# Substitutions in a minibinder against an Actinomycetes metallopeptidase family protein

The target was a metallopeptidase family protein from Actinomycetes.

Target sequence: MDPGAVPLDVFEAMVVDALDSLPDWVLPVVSEIAVLVEDEQAESERRPGILLLGLYRGVPRTSHYGRAPGTLPDTITLYRLPIVEVCARLEDVPARVRTVLVHEVGHAMGMSESELRELGWA

Starting binder sequence: MTIDELYRSIEELFERVKGSPEGAEIYREGMRRIREWRRENPPPAELRERLKILRSQLMMFIRMQKRERRRRQ

Structure prediction before any mutation:
């Protein structure tokens, strides 16, 4: 789908709705994470043949005791243009936003791909 | 978002948070960071990133307050 069909402000509203839909047990993790929206992944971070929809940067909760004091906050970045592009229809975008968001939240919690799948987050 | 748009959005969020003791603390810390960044005069791209993070933190605080109120209902 044309990525320009979902302007930034509309996309951010979908992200807000997705955050509001998260179950209470994830709130402690999510409350410490900065959730950001970018149009696309920075060129320096791209890997050939890989299109990222979201990216968690930080120390997963299973490893938090190793965090250095004074580090920047963990971030989850959602990439607007790729997310919209992979959707066939405009009405599919909110669900895709939520799916990408919960997947990255799972990474922040230190979940494996199989654990994410069991929760319906993969 | 432009830097000017980010500042306007942050100002609106500040008004929403400072009505409670916890929010007043968040507001004071946010203002302190903005004053520090203005003195530092970082490149615009770096300033924009910092403002985006602050904005996200304010929005998250507001969401946590709303969820806490709903949980107690």
């Amino acid at each position: 789908m044309d990525p320009g069909a979902v302007p930034l402000d509309v996309f951010e509203a979908m992200v807000v709705d997705a955050l509001d839909s998260l179950p209470d047990w994830v709130l402690p993790v999510v409350s410490e994470i900065a959730v950001l929206v970018e149009d696309e992944q920075a060129e320096s971070e791209r890997r050939p043949g890989i299109l990222l929809l979201g990216l968690y940067r930080g120390v997963p909760r299973t490893s938090h005791y190793g965090r250095a004091p004074g580090t920047l906050p963990d971030t989850i970045t959602l990439y607007r243009l790729p997310i919209v592009e992979v959707c066939a229809r405009l009405e599919d975008v909110p669900a895709r936003v939520r799916t990408v968001l919960v997947h990255e939240v799972g990474h922040a919690m230190g979940m494996s791909e199989s654990e994410l799948r069991e929760l319906g987050w993969a | 978002m432009t830097i000017d748009e980010l500042y306007r959005s942050i100002e609106e969020l500040f008004e929403r948070v400072k009505g409670s003791p916890e929010g007043a603390e968040i507001y004071r810390e946010g203002m302190r960071r903005i004053r520090e960044w203005r003195r530092e005069n970082p490149p615009p791209a770096e300033l924009r990133e910092r403002l985006k993070i602050l904005r996200s933190q304010l929005m998250m605080f507001i969401r946590m307050q709303k969820r806490e109120r709903r949980r107690r209902q």

All complexes were modelled, so both structures and binding outcomes are predictions, not measurements.

## Step 1

Lys52Met, Ser56Ala and Gln65Arg, in the binder's third helix, improved the modelled interface and were carried forward. The starting binder had no reliable placement, but now Met52 and Ala56 rested against target strand residues Leu36 and Ala34, respectively. Nonpolar side chains plausibly suited this hydrophobic patch, although neither substitution was tested alone. Binder Arg65 made no lasting contact.

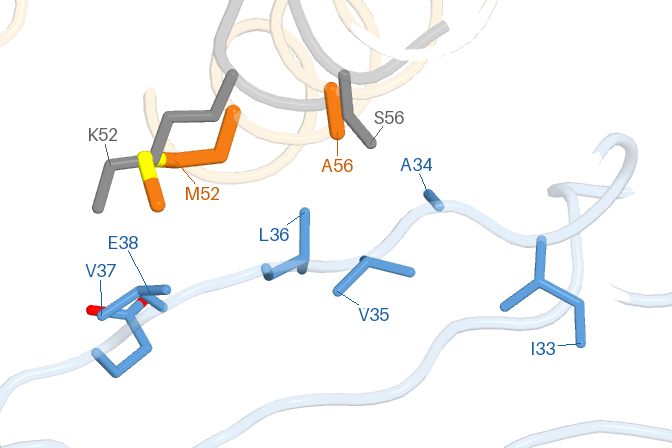
Ser56Ala and Lys52Met near target Ala34 and Leu36, with old side chains gray, new ones orange and target residues blue. In every panel, a dashed line is a polar contact in that particular model; the discussion ignores those that don't recur across predictions.

## Step 2

With Arg48Lys and Arg63Lys in the same helix, the binder was predicted to bind far worse. Arg48 had formed a salt bridge with target Glu38, while Arg63 had paired with Asp20, lain against Leu19 and hydrogen-bonded to its backbone. The variant kept the charges but lost a defined pose, suggesting that arginine's reach or hydrogen bonding mattered at one or both sites.

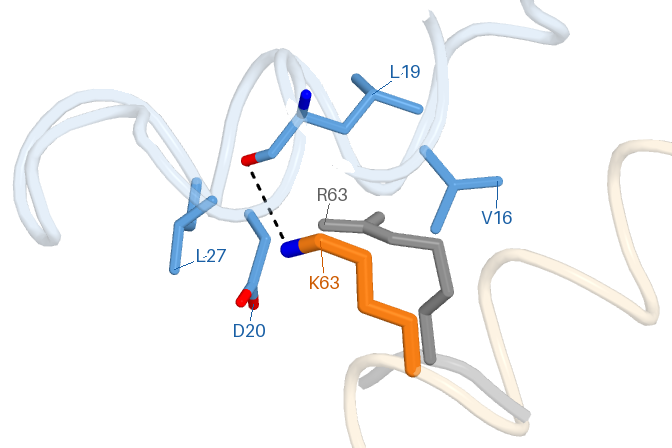
Arg63Lys beside target Val16, Leu19 and Asp20.

## Step 3

Ala56Leu and Gln57Leu, midway along the third helix, greatly underperformed in silico. Ala56 had sat against target Ala34, whereas Gln57 had only grazed Pro73. The variant could not be placed reliably, perhaps because leucine crowded the target strand.

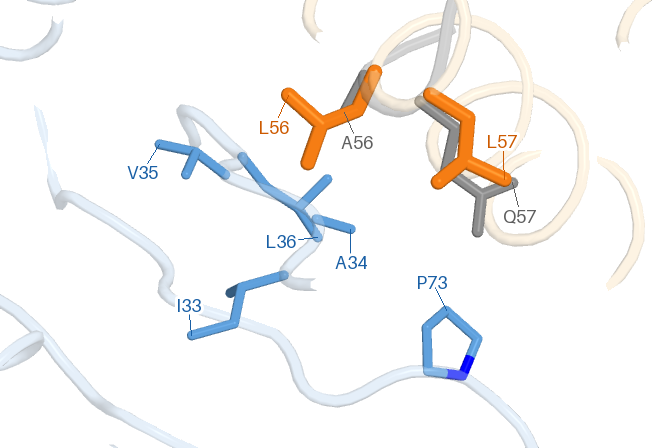
Ala56Leu and Gln57Leu, overlaid on the earlier pose, near target Ala34 and Pro73.

## Step 4

Gly19Ala, in a binder loop, and the reversion Ala56Ser were predicted to be highly damaging. Gly19 had made no stable target contact, and the variant had no clear pose. Serine's hydroxyl may have been poorly accommodated against target Ala34, but losing a flexible glycine could also have strained the binder.

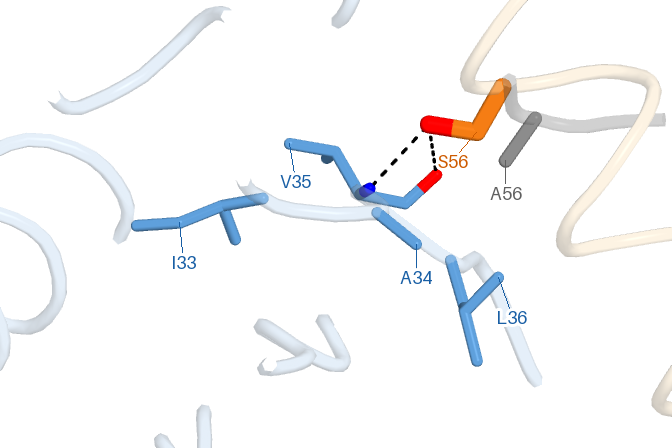
Ala56Ser alongside target Ile33 through Leu36.

## Step 5

After Ile53Met, Ala56Leu and Arg67Gly, the modelled interface deteriorated sharply and its geometry became uncertain. Binder Ile53 had nestled among target Ala34, Leu36, Pro73 and Thr75, near Ala56's contact with Ala34. Farther along the helix, Arg67 had hydrogen-bonded to the target backbone at Asp20 and Leu22, paired with Asp24 and leaned on Leu27. Glycine could replace none of these side-chain interactions, though its share of the loss was not isolated.

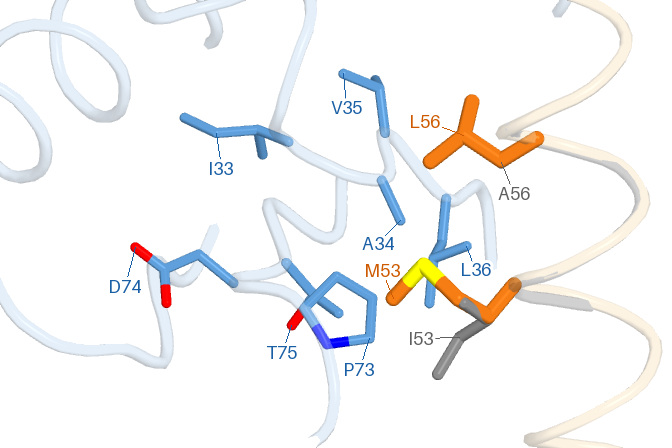
Ile53Met and Ala56Leu, overlaid on the earlier pose, near target Ala34, Leu36 and Pro73.

## Step 6

Arg67Lys and Arg71Glu, near the binder's C-terminus, underperformed in silico. Lys67 only brushed target Asp20 and Asp24, without arginine's backbone hydrogen bonds, and Glu71 lost the salt bridge to Asp24. A negative charge probably suited this acidic patch poorly. New packing between binder Arg63 and target Asp20 did not compensate.

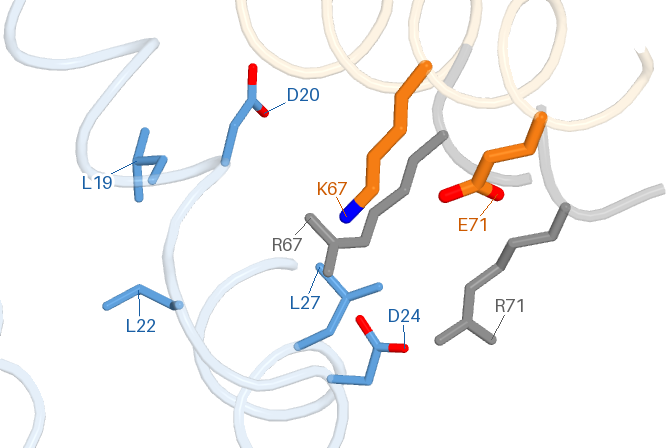
Arg67Lys and Arg71Glu near target Asp20, Asp24 and Leu27.

## Step 7

The binder carrying Ala56Trp and Met60Phe was predicted to bind worse. Ala56 had met target Ala34, and Met60, one helical turn away, had lain against Val30 and Ser31. No dependable pose remained, possibly because the rigid aromatic rings needed more room.

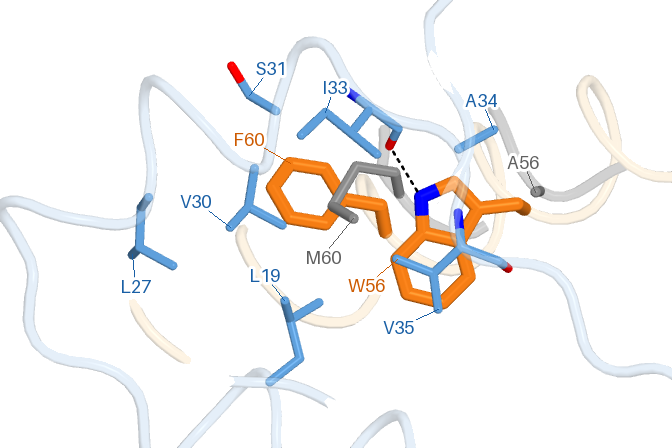
Ala56Trp and Met60Phe near target Val30, Ser31 and Ala34.

## Step 8

Together, Ala56Met, Met64Tyr and Arg67Tyr were predicted to be severely damaging. Binder Met64 had rested on target Leu27 and Ser31, but the variant found no convincing placement. Tyrosine could not reproduce Arg67's salt bridge to target Asp24, and added bulk at binder positions 56 and 64 may also have interfered.

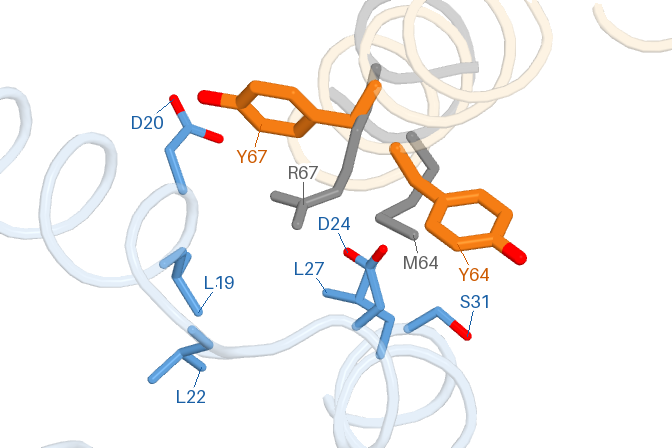
Arg67Tyr and Met64Tyr, overlaid on the earlier pose, near target Asp24, Leu27 and Ser31.

## Step 9

Met60Ala and Met64Ile outperformed the step 1 design in silico, giving a new best design so far. Ala60 gave up methionine's contacts with target Val30 and Ser31, and Ile64 only skimmed Ser31. Binder Arg63 gained packing against target Asp20, while Ala56 loosened from Ala34. These mostly diminished contacts did not explain the gain.

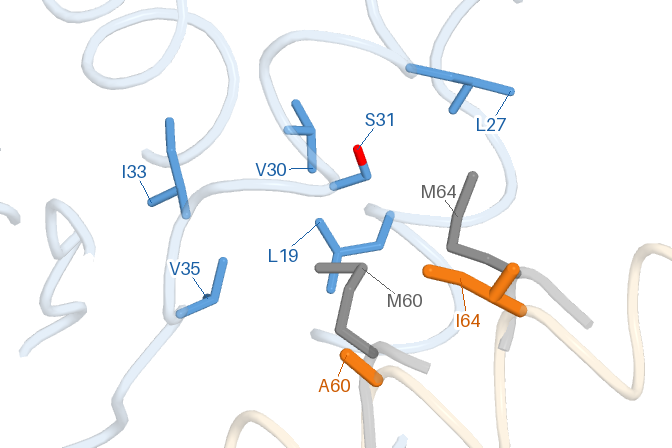
Met60Ala and Met64Ile near target Leu27, Val30 and Ser31.

## Step 10

Arg55Glu and Arg70Asp, both in the third helix, made the modelled interface deteriorate greatly. The arginines had formed salt bridges with target Glu12 and Asp20, respectively. Reversing their charges probably turned attraction into repulsion, consistent with the loss of a defined pose.

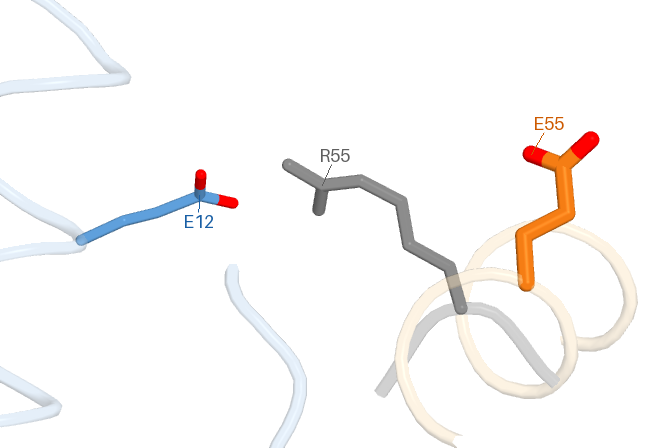
Arg55Glu, overlaid on the earlier pose, beside target Glu12.

## Step 11

With Arg55Met and Arg71Gln, the binder was predicted to bind much worse. Neutral side chains could not maintain the respective salt bridges to target Glu12 and Asp24, and placement became unreliable. This suggested that removing positive charge was costly even without adding repulsion.

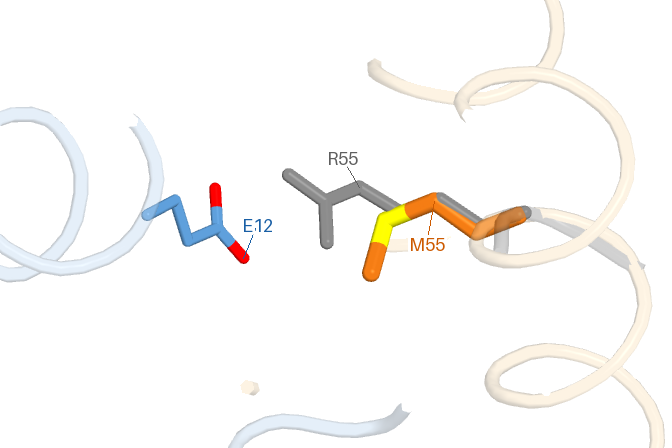
Arg55Met, superimposed on the earlier pose, near target Glu12.

## Step 12

Glu49His and Arg71Lys, at opposite ends of the third helix, were predicted to be advantageous and were kept. Glu49 had made no persistent contact, whereas His49 lightly touched target Leu36 and Leu72. Lys71 preserved the salt bridge to target Asp24, and binder Arg67 regained a hydrogen bond to the Asp20 backbone. Removing a negative charge near an acidic target may have helped.

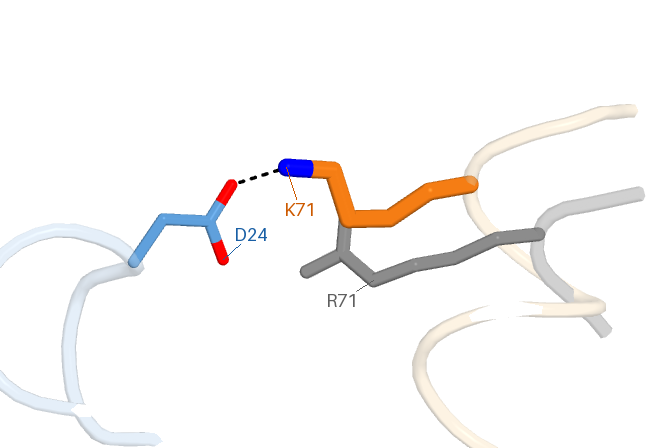
Arg71Lys beside target Asp24.

## Step 13

Ile53Val, Arg55Tyr and Ala56Arg heavily underperformed in silico, leaving no trustworthy pose. Ile53 had fitted among target Ala34, Leu36, Leu72, Pro73 and Thr75, and Ala56 had grazed the strand from Ala34 to Leu36. Reduced packing by valine, crowding by arginine and loss of Arg55's salt bridge to target Glu12 were all plausible causes.

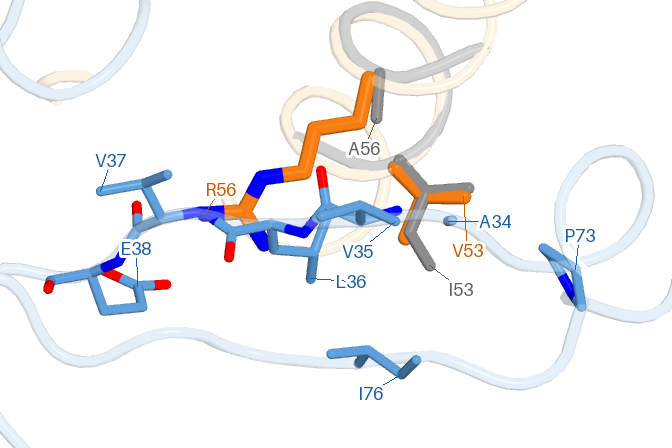
Ile53Val and Ala56Arg, overlaid on the earlier pose, near target Ala34, Leu36 and Pro73.

## Step 14

The modelled interface deteriorated with Arg65Met and Lys71Arg. The binder adopted a different pose, in which Arg71 lacked lysine's salt bridge to target Asp24. Binder position 65 had no steady contact before or after. Because Arg71 had reached Asp24 in earlier designs, local chemistry did not explain the shift.

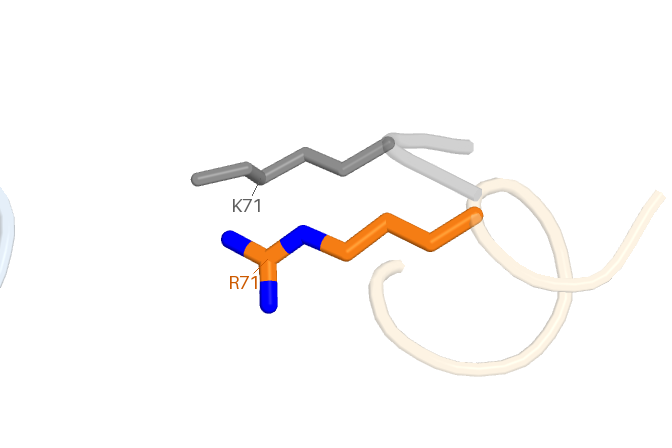
Lys71Arg, with the old binder overlaid on the new pose and no target residue close enough to draw.

## Step 15

The variant with Ala60Met and Arg63Ile was predicted to bind better and became the best design so far. Unlike alanine, the restored Met60 reached target Leu19, Val30 and Ser31. Ile63 kept arginine's packing against target Val16 and Leu19 and added Asp20. Binder Arg67 also settled against Asp20, while Ile53 lost its packing with target Leu72. Better nonpolar coverage around Leu19 was a plausible explanation for the pair's gain.

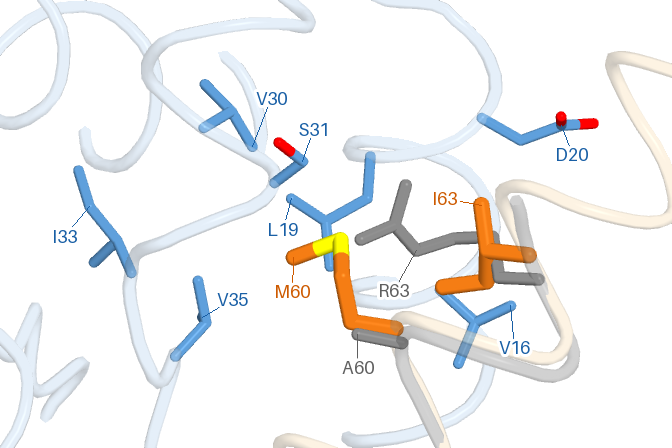
Arg63Ile and Ala60Met near target Val16, Leu19 and Val30.

## Step 16

Arg65Met and Lys71Arg, repeated on this new background, were predicted to be tolerated, with essentially no change, and were not kept. Binder position 65 still made no lasting contact, but this time Arg71 retained the salt bridge to target Asp24. The contrast with step 14 suggested that the pair's effect depended on the surrounding interface.

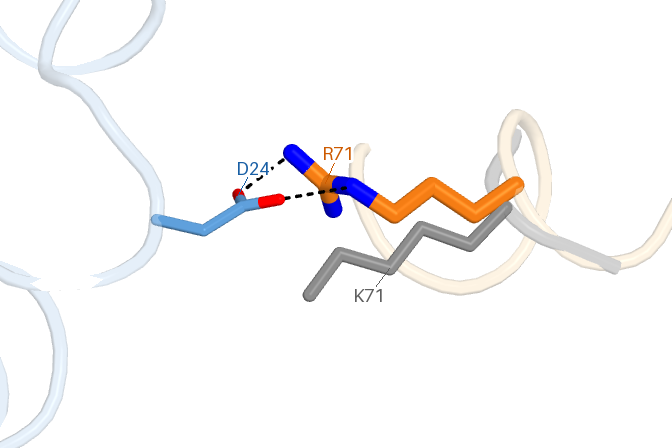
Lys71Arg beside target Asp24.

## The final design and what the predictions favored

The step 15 design was best overall and was predicted to bind far better than the start, with a confidently modelled interface. It carried Glu49His, Lys52Met, Ser56Ala, Arg63Ile, Met64Ile, Gln65Arg and Arg71Lys.

Final binder sequence: MTIDELYRSIEELFERVKGSPEGAEIYREGMRRIREWRRENPPPAELRHRLMILRAQLMMFIIIRKRERRKRQ

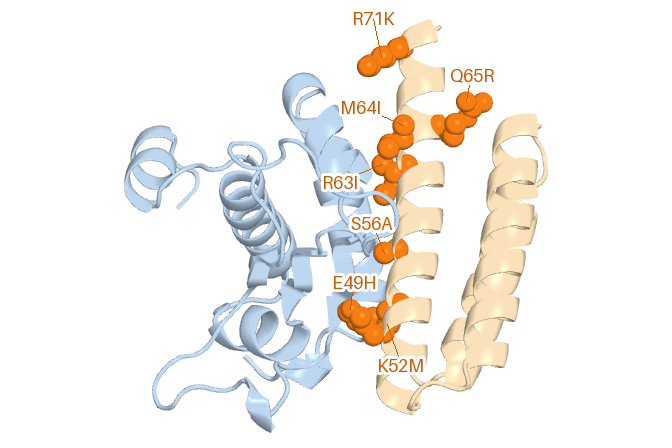
The final complex, with the target pale blue, the binder pale orange and side chains differing from the start as orange spheres.

Apart from binder Met1 against target Leu8, the third helix carried the interface. Substitutions always came in groups, so individual preferences remained inferences.

The predictions favored a nonpolar center on this helix: Met52 against target Leu36, Ile53 against Ala34 and Pro73, and a small Ala56 against Ala34. Binder Met60, Ile63 and Ile64 together covered target Val16, Leu19, Val30 and Ser31, although Ala60, Arg63 and Met64 also appeared in improved designs.

Around that center, they favored positive binder side chains facing target acids: Arg48 with Glu38, Arg55 with Glu12, Arg70 with Asp20, and lysine or, depending on context, arginine at 71 with Asp24. Binder Arg67 combined a salt bridge to Asp24 with backbone hydrogen bonds that lysine did not reproduce. The predictions disfavored combinations that neutralized or reversed these charges, replaced Ile53 or Arg67, put aromatic rings at binder positions 60 or 64, or introduced a larger or polar side chain at 56.